# Minibinder design against the copper amine oxidase-like N-terminal domain-containing protein of Paenibacillus

Target sequence (possibly a single domain of the protein): MAQDINKIELGPCIVEYGEGAEKVSFETTIGGVVLTSETTYRDQKTDQTGETIVGKRITGRNVSVTIPFGEYELSIIPKIMVGASVVTNADKSKVQINTGVGLNLVDTAKKAVIKPIARLTDKDYWVTIPLAYSETDLSYTYNNENERITNITLRSTPDENGIVLILGDETITQA

Starting binder: SRLRRVRRRLDRLLRRLKDEKIREPLRRMMRRAEQTKSPKTQERILDHLEAVMDELEERAEREERNQ

Co-folded model of the target and the binder:
Amino acid sequence: MAQDINKIELGPCIVEYGEGAEKVSFETTIGGVVLTSETTYRDQKTDQTGETIVGKRITGRNVSVTIPFGEYELSIIPKIMVGASVVTNADKSKVQINTGVGLNLVDTAKKAVIKPIARLTDKDYWVTIPLAYSETDLSYTYNNENERITNITLRSTPDENGIVLILGDETITQA
Amino acid sequence: SRLRRVRRRLDRLLRRLKDEKIREPLRRMMRRAEQTKSPKTQERILDHLEAVMDELEERAEREERNQ
């Protein structure tokens, strides 16, 4: 009874992660984007009430998106994996990935905007995570019937106003 | 074949769409479906592409009726 998990399938999307020069865009071609919301609770009981719940407090709200991505270009990895960097020499590049031990992923959070492909010009259907950090790791599965599929996982952390998720046009302001 | 039928359906829809921001992602999905060597992956891409086209076609018909 301590959590509530909801999943919303958004279908094929264009996802923009980051802003400015560090922004990366990717399209889902082999699966749909899934938005997941998990709310956790703490029930309050007193000695006088026994098992009767007399209070219920939200202890957390965790929002994430899973983005199915069939292939990585090496240039994307440093933008979605903490501890990854690119080294370029002439026309050759490598990506090196350190252990990442001790890094706080929350400190790397960036804006994520998720745009269903059928709604690219209709901001009412867009989903924004003001601060999203990436838990993406390299996972490759190969067999005779499937191409490799790697899921990108972005998780929300609250922005300066405590916002973890925006559904619709983010430019709408309060009077 | 399904691939050819979906390509023709997409071409018809693209003639009705004006916004390049919508047209180009659809073309990329179609190209990816044509290029993959995996029949399972091709079917998944075509399924998603047709779902998007269903929604876009419905919207385009609604807009034409309102004009």
């Amino acid at each position: 009874m301590a959590q509530d998990i909801n999943k919303i399938e958004l279908g094929p999307c264009i996802v923009e992660y980051g802003e400015g020069a560090e922004k990366v865009s990717f399209e889902t071609t082999i699966g749909g984007v899934v938005l997941t919301s998990e709310t956790t609770y703490r029930d309050q009981k007193t000695d006088q009430t026994g098992e009767t719940i007399v209070g219920k407090r939200i202890t957390g709200r965790n929002v994430s998106v899973t983005i199915p991505f069939g292939e990585y270009e090496l240039s994307i990895i440093p933008k979605i994996m903490v501890g990854a960097s690119v080294v370029t020499n002439a026309d050759k590049s490598k990506v090196q990935i350190n252990t990442g031990v001790g890094l706080n992923l929350v400190d790397t959070a960036k804006k994520a905007v998720i745009k269903p492909i059928a709604r690219l010009t209709d901001k009412d259907y867009w989903v924004t995570i003001p601060l999203a950090y990436s838990e993406t790791d390299l996972s490759y599965t190969y067999n005779n019937e499937n191409e490799r599929i790697t899921n990108i996982t972005l998780r929300s952390t609250p922005d300066e106003n405590g916002i973890v998720l925006i559904l619709g046009d983010e430019t709408i302001t309060q009077a | 074949s399904r691939l050819r039928r979906v390509r023709r359906r997409l071409d018809r829809l693209l003639r009705r769409l004006k916004d390049e921001k919508i047209r180009e992602p659809l073309r990329r999905m179609m190209r990816r479906a044509e290029q993959t060597k995996s029949p399972k992956t091709q079917e998944r891409i075509l399924d998603h592409l047709e779902a998007v086209m269903d929604e876009l076609e419905e919207r385009a018909e609604r807009e034409e009726r309102n004009q």

All structures and effects on binding described here come from computational prediction, and none from a laboratory measurement.

## Binder helix 2 and the loop that follows it

The first design carries p.Lys37Arg, in a binder loop. The starting binder, which serves as the initial reference, has no reliable placement on the target, so Lys37 has no known partners. According to the structural model, the edit leaves binding essentially unaffected. Arg37 only grazes target Glu145, probably too little to anchor the binder, and the edit is dropped.

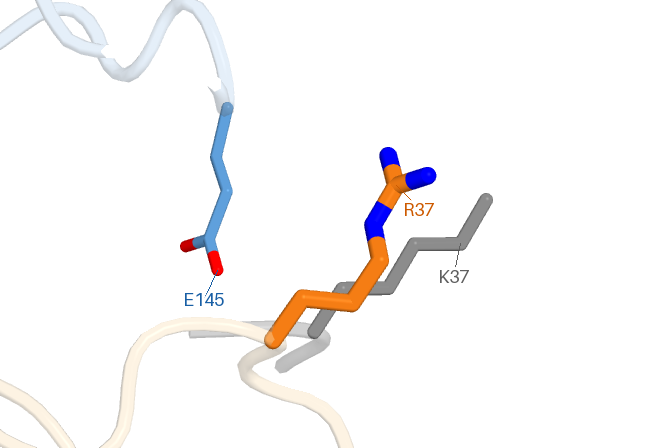
Close-up of p.Lys37Arg near target Glu145, with the old side chain in gray, the new one in orange and the target in blue. Throughout, dashed lines are the polar contacts of just the one model drawn; the text counts only contacts that most of the models share.

Next comes p.Pro25Leu, in helix 2, where the proline likewise has no assignable contacts. The edit is predicted to make a far tighter binder, and this design becomes the reference. Leu25 packs against target Ile14, Glu27 and Ile117. It probably helps in two ways: it removes a proline, which disrupts helical hydrogen bonding, and it gives the target's isoleucines a hydrophobic partner.

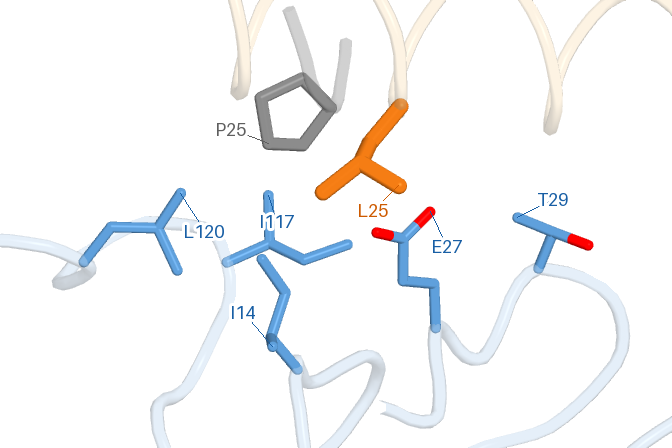
The edit p.Pro25Leu among target Ile14, Glu27, Thr29, Ile117 and Leu120.

## Helices 2 and 3 around target Ile30

The next design combines p.Glu24Arg/p.Lys37Arg/p.Thr41Ile. In the reference, Glu24 of helix 2 lies near the similarly charged target Glu27, Lys37 brushes target Asn144 and Glu147, and Thr41 of helix 3 just reaches target Ile30. Carrying these edits, the binder is expected to attach less firmly, and the reference stays.

Arg24 forms a salt bridge with target Glu27, while Arg37 and Ile41 make only glancing contacts around target Glu147. Meanwhile binder Lys21 loses its salt bridge to target Glu27, and binder Arg32 its hydrogen bond to target Thr29. Arg24 may simply displace an existing partner, although its effect is not isolated.

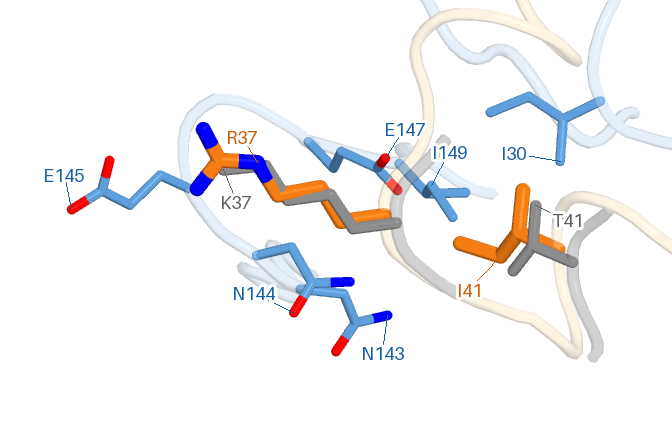
The edits p.Thr41Ile/p.Lys37Arg with target Ile30, Asn143, Asn144, Glu145, Glu147 and Ile149.

In p.Met29Leu/p.Thr41Ile/p.His48Gly, the edit at Thr41 has different companions. Met29 of helix 2 rests on target Pro12 and Thr29. His48 of helix 3 lies against target Pro12 and Gly31 and hydrogen-bonds to the backbone of target Gly32. For predicted binding, the combination is beneficial, and all three edits enter the reference.

Leu29 keeps the contact with target Pro12, Gly48 hardly reaches it, and Ile41 packs against target Glu147 and Ile149. Target Glu147 also gains a salt bridge from binder Arg32 and a hydrogen bond from the backbone of binder Lys37, while binder Arg44 bonds to the backbone of target Ile30. Some contacts with target Ile14 and Thr29 disappear. Removing the histidine's bulk may let helix 3 settle differently, but no single edit can take the credit.

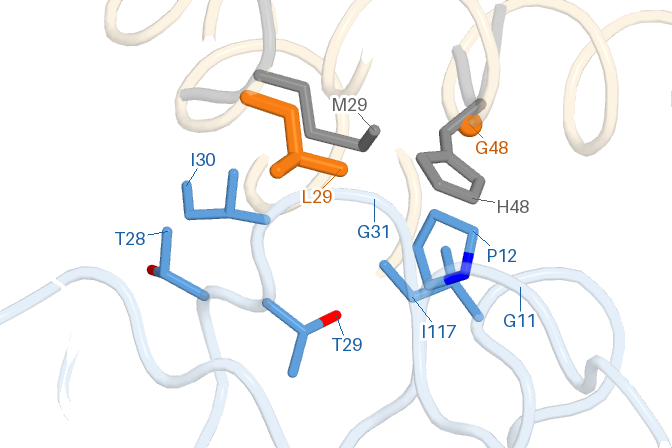
The edits p.Met29Leu/p.His48Gly near target Pro12, Thr29, Ile30 and Gly31.

## Helix 2 at target Glu27 and its surroundings

The edit p.Arg28Glu reverses a charge on helix 2, where Arg28 forms salt bridges with target Glu27 and Glu71 and a hydrogen bond with target Thr28. According to the structural model, it decreases binding, so it is not kept. Glu28 only skims target Thr28, and the links from binder Arg32 to target Glu147 and from binder Arg44 to the target Ile30 backbone are lost. The target's glutamates probably repel the new carboxylate.

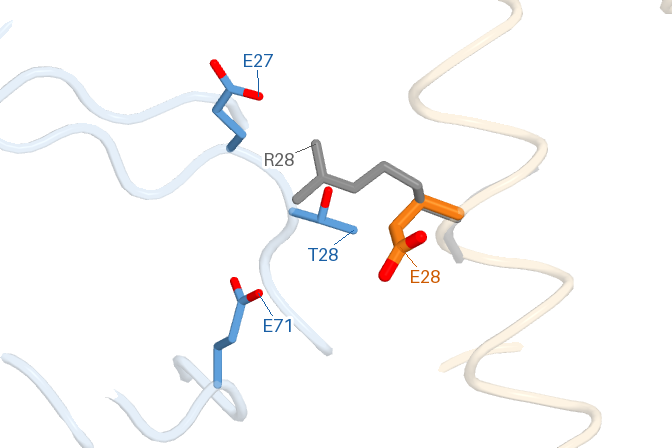
The edit p.Arg28Glu with target Glu27, Thr28 and Glu71.

The design p.Arg28Lys/p.Gln35Arg/p.Lys37Arg changes the same arginine, along with Gln35 of helix 2, which lightly touches target Glu147, and Lys37, whose backbone bonds to it. The modelled binder is neither tighter nor looser than the reference, which stays. Lys28 retains only the bridge to target Glu27, Arg35 picks up target Glu71, and Arg37 keeps the backbone bond. Positive charge still faces the acidic patch, which may explain the even result.

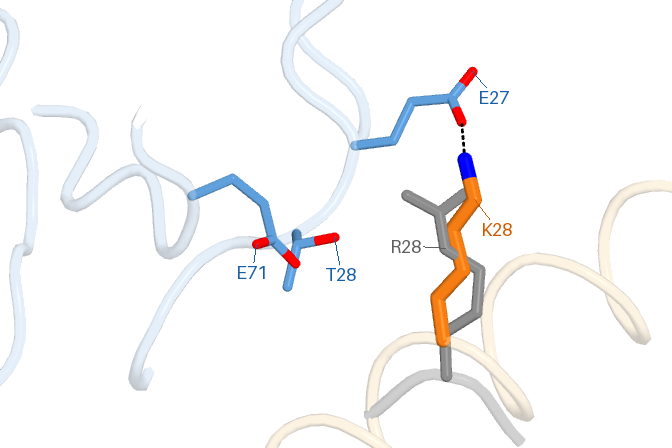
The p.Arg28Lys edit of this combination, beside target Glu27, Thr28 and Glu71.

Then p.Arg28Lys is made alone, again replacing the partner of target Glu27, Thr28 and Glu71. With it, the binder is expected to attach about as firmly as before, and Arg28 is retained. Lys28 bridges to target Glu27, and binder Leu29 gains contact with target Thr28. Set beside the glutamate variant, this suggests that charge matters more at position 28 than arginine's additional bonds.

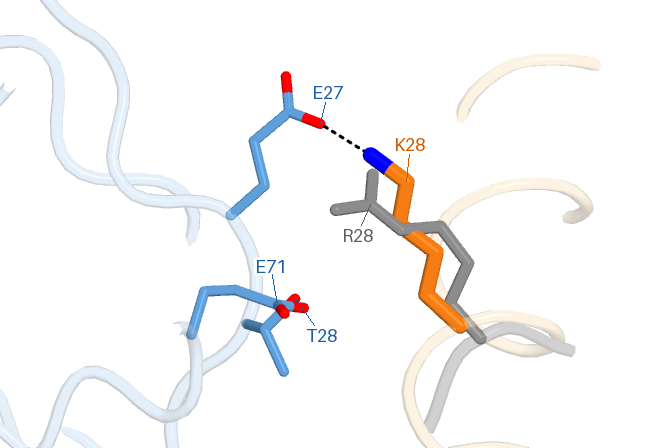
The single edit p.Arg28Lys with target Glu27, Thr28 and Glu71.

The edits p.Lys21Gln/p.Leu26Gly/p.Leu29Phe all lie in helix 2. Lys21 pairs with target Glu27 and leans on target Leu120, Leu26 grazes target Ile117, and Leu29 sits on target Pro12. For computed binding, the set is severely detrimental and is discarded. The binder no longer has a dependable placement, so contacts cannot explain the result. A lost charge, a helix-loosening glycine and a bulky ring could each contribute.

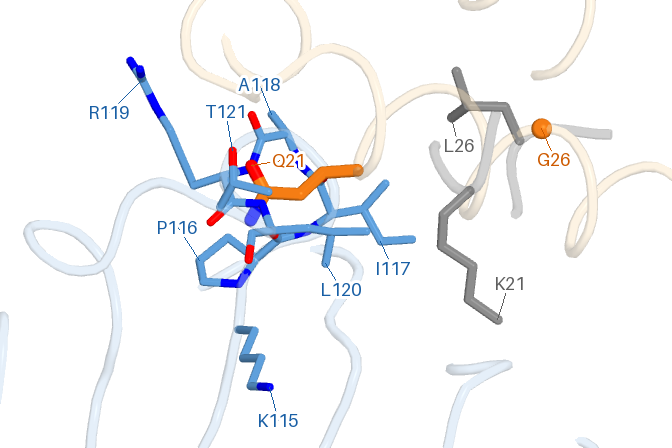
The edits p.Lys21Gln/p.Leu26Gly, overlaid on the reference's pose, with target Lys115 through Thr121.

## Contacts with target Ile30, Glu147 and Arg119

The design p.Leu25Glu/p.Arg44Phe/p.Ile45Leu spans both contacting helices. Leu25 lies against target Ile14, Glu27 and Ile117. On helix 3, Arg44 and Ile45 both rest on target Ile30, and Arg44 also bonds to its backbone. According to the structural model, the edits greatly decrease binding, and none is kept.

Glu25 now touches target Ile14, Ile117 and Leu120, with target Glu27 close by. Phe44 meets target Gly31, Pro68 and Ile149 but has no side-chain hydrogen-bond donor, and Leu45 stays on target Ile30. Despite some gains elsewhere, the binder also loses the salt bridge from Lys21 and the backbone bond from Lys37. An acid placed among hydrophobic residues and beside another acid is a plausible part of the cost.

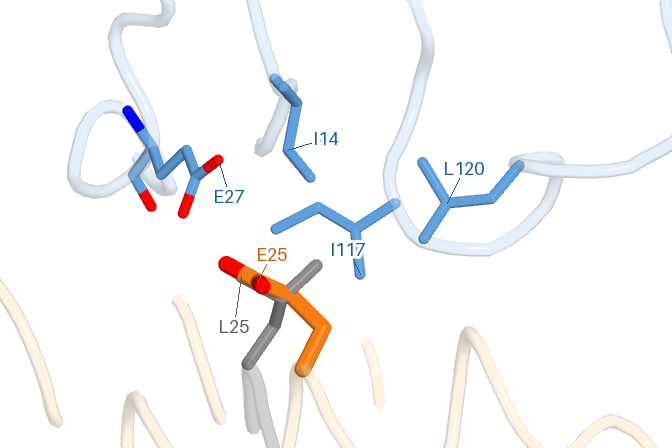
The edit p.Leu25Glu among target Ile14, Glu27, Ile117 and Leu120.

Next is p.Arg32Glu/p.Arg44Val/p.Glu55Tyr. Arg32 of helix 2 pairs with target Glu147, and Arg44 holds target Ile30. Glu55 of helix 3 touches target Ala118 and forms a salt bridge with target Arg119. The prediction is a far looser binder, so the reference stands. No trustworthy placement remains from which to read contacts. Each edit removes a polar interaction's side-chain partner, and the losses may add up.

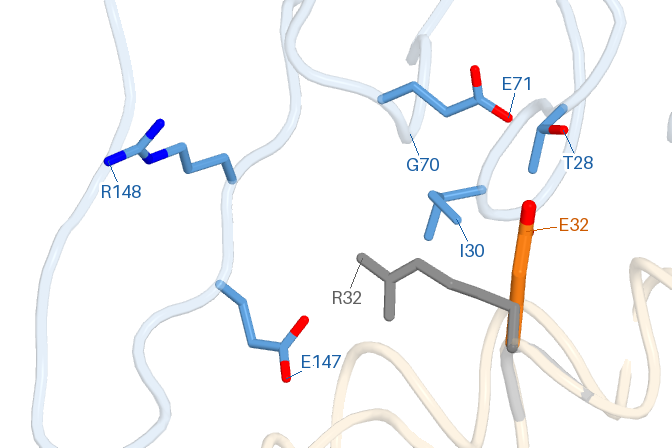
The edit p.Arg32Glu, overlaid on the reference's pose, with target Gly70, Glu71, Glu147 and Arg148.

The edit p.Gln35Arg returns on its own, replacing a glutamine at the fringe of target Glu147. Carrying it, the binder is predicted to attach with about equal firmness, and it is not adopted. Arg35 also only brushes target Glu147. Its earlier bridge to target Glu71 is absent, perhaps because binder Arg28 already occupies that partner.

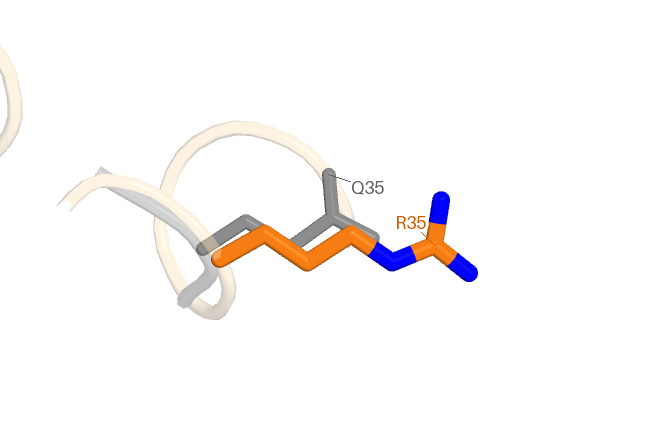
The edit p.Gln35Arg, with no target residue near enough to be drawn.

The design p.Lys21Arg/p.Arg44Glu/p.Glu55Tyr replaces Lys21 at target Glu27 and Leu120, Arg44 at target Ile30, and Glu55 at target Ala118 and Arg119. For modelled binding, it is strongly detrimental and is set aside.

Arg21 preserves the lysine's contacts. Glu44 loses the backbone bond and scarcely reaches target Ile30 and Gly31, while Tyr55 lies on target Ala118 and Arg119 without a salt bridge. Binder Leu56 and Arg59 also lose their hold on target Ala118. The helix 3 edits look the likelier cause, though their effects are not separated.

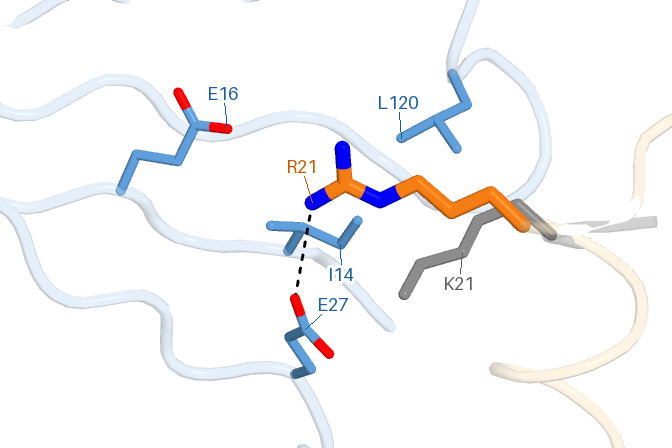
The edit p.Lys21Arg with target Ile14, Glu16, Glu27 and Leu120.

In p.Arg15Pro/p.Lys37Arg/p.Arg59Gln, Arg15 of helix 1 has no lasting target contact, and Lys37 bonds to target Glu147 through its backbone. Arg59 of helix 3 hydrogen-bonds to the backbone of target Ala118 and lies against the similarly charged target Arg119. According to the structural model, the edits increase binding, and all three join the reference.

Pro15 has no steady contact either, and Arg37 keeps the backbone bond. Gln59 preserves the bond to target Ala118 without putting a positive charge beside target Arg119. Relief of that repulsion is a reasonable explanation, but the other edits may contribute.

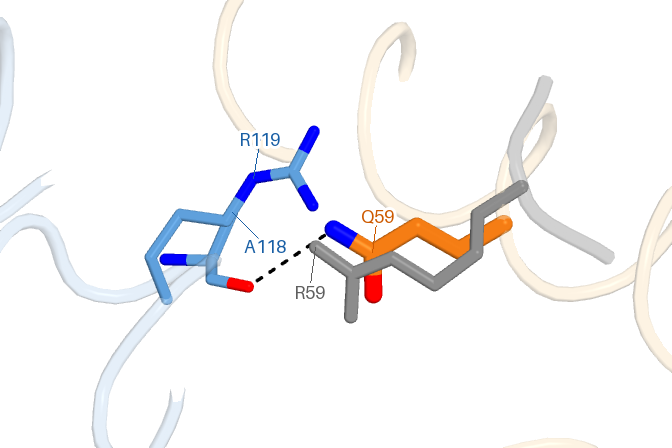
The edit p.Arg59Gln beside target Ala118 and Arg119.

## The helix 2 face over target Pro12, Ile14 and Glu27

The next design is p.Lys21Glu/p.Arg28Lys/p.Arg62Glu. In the current reference, Lys21 and Arg28 both pair with target Glu27 and also contact target Leu120 and Thr28, respectively. Arg62 of helix 3 has no stable partner on the target. These edits are computed to make a much looser binder and are not kept.

Glu21 still touches target Leu120 but loses the salt bridge, Lys28 keeps its own bridge, and Glu62 makes no steady contact. Since p.Arg28Lys alone is neutral in the earlier reference, the charge reversal at position 21 is the main suspect.

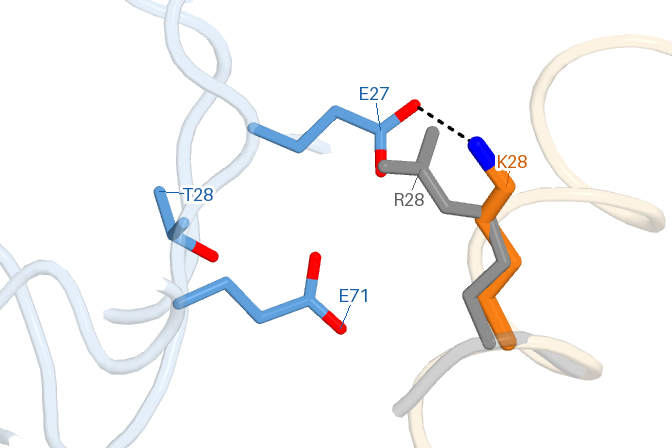
The p.Arg28Lys edit of this design, with target Glu27, Thr28 and Glu71.

The design p.Leu25His/p.Leu29Trp/p.Arg32Gln replaces Leu25 on target Ile14, Glu27 and Ile117, Leu29 on target Pro12, and Arg32, which now hydrogen-bonds to the backbone of target Gly70. Carrying these edits, the binder is expected to attach far less firmly, and the reference is unchanged.

His25 hydrogen-bonds to target Glu27 but leaves target Ile117. Trp29 spreads over target Pro12, Thr28, Thr29 and Ile117, and Gln32 merely grazes target Thr29. Binder Lys21 loses target Glu27 and Leu120, and binder Arg28 loses its bond to target Thr28. The larger rings may push helix 2 out of position, gaining contacts at their neighbours' expense.

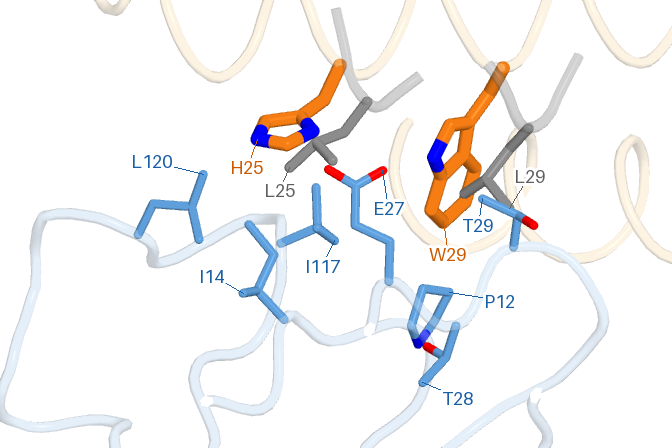
The edits p.Leu29Trp/p.Leu25His with target Pro12, Ile14, Glu27, Thr28, Thr29 and Ile117.

## The whole interface

The best design overall carries p.Arg15Pro/p.Pro25Leu/p.Met29Leu/p.Lys37Arg/p.Thr41Ile/p.His48Gly/p.Arg59Gln. It has a confidently modelled interface and is predicted to bind far better than the start.

Final binder: SRLRRVRRRLDRLLPRLKDEKIRELLRRLMRRAEQTRSPKIQERILDGLEAVMDELEEQAEREERNQ

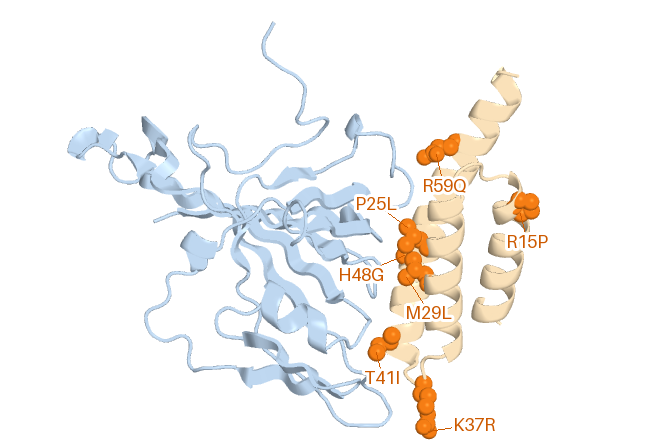
The final complex, with the target in pale blue, the binder in pale orange and the side chains that differ from the start as orange spheres.

The predictions favor a binder that lays medium-sized aliphatic side chains from helices 2 and 3 on the target. Leu25, on target Ile14 and Ile117, has the clearest support, since it brings a large gain on its own. Around it, Ile22 meets target Leu120, Leu29 and Val52 meet target Pro12, Ile41 meets target Ile149, Ile45 meets target Ile30, and Leu56 meets target Ala118.

They also favor matched polar groups: positive residues at binder positions 21 and 28 for target Glu27, and an acid at 55 for target Arg119. Hydrogen-bond donors at 32, 44 and 59 serve the target backbone at Gly70, Ile30 and Ala118, with an uncharged one apparently preferred at 59. Lysine and arginine do about equally well at 28 and 37, and arginine at 35 adds no clear benefit.

The predictions disfavor proline at binder position 25 and an acid at 28. On the weaker evidence of combined edits, they also disfavor acids at 21, 25, 32 and 44, aromatic rings at 25, 29 and 55, glycine at 26, and losing the hydrogen-bond donor at 44.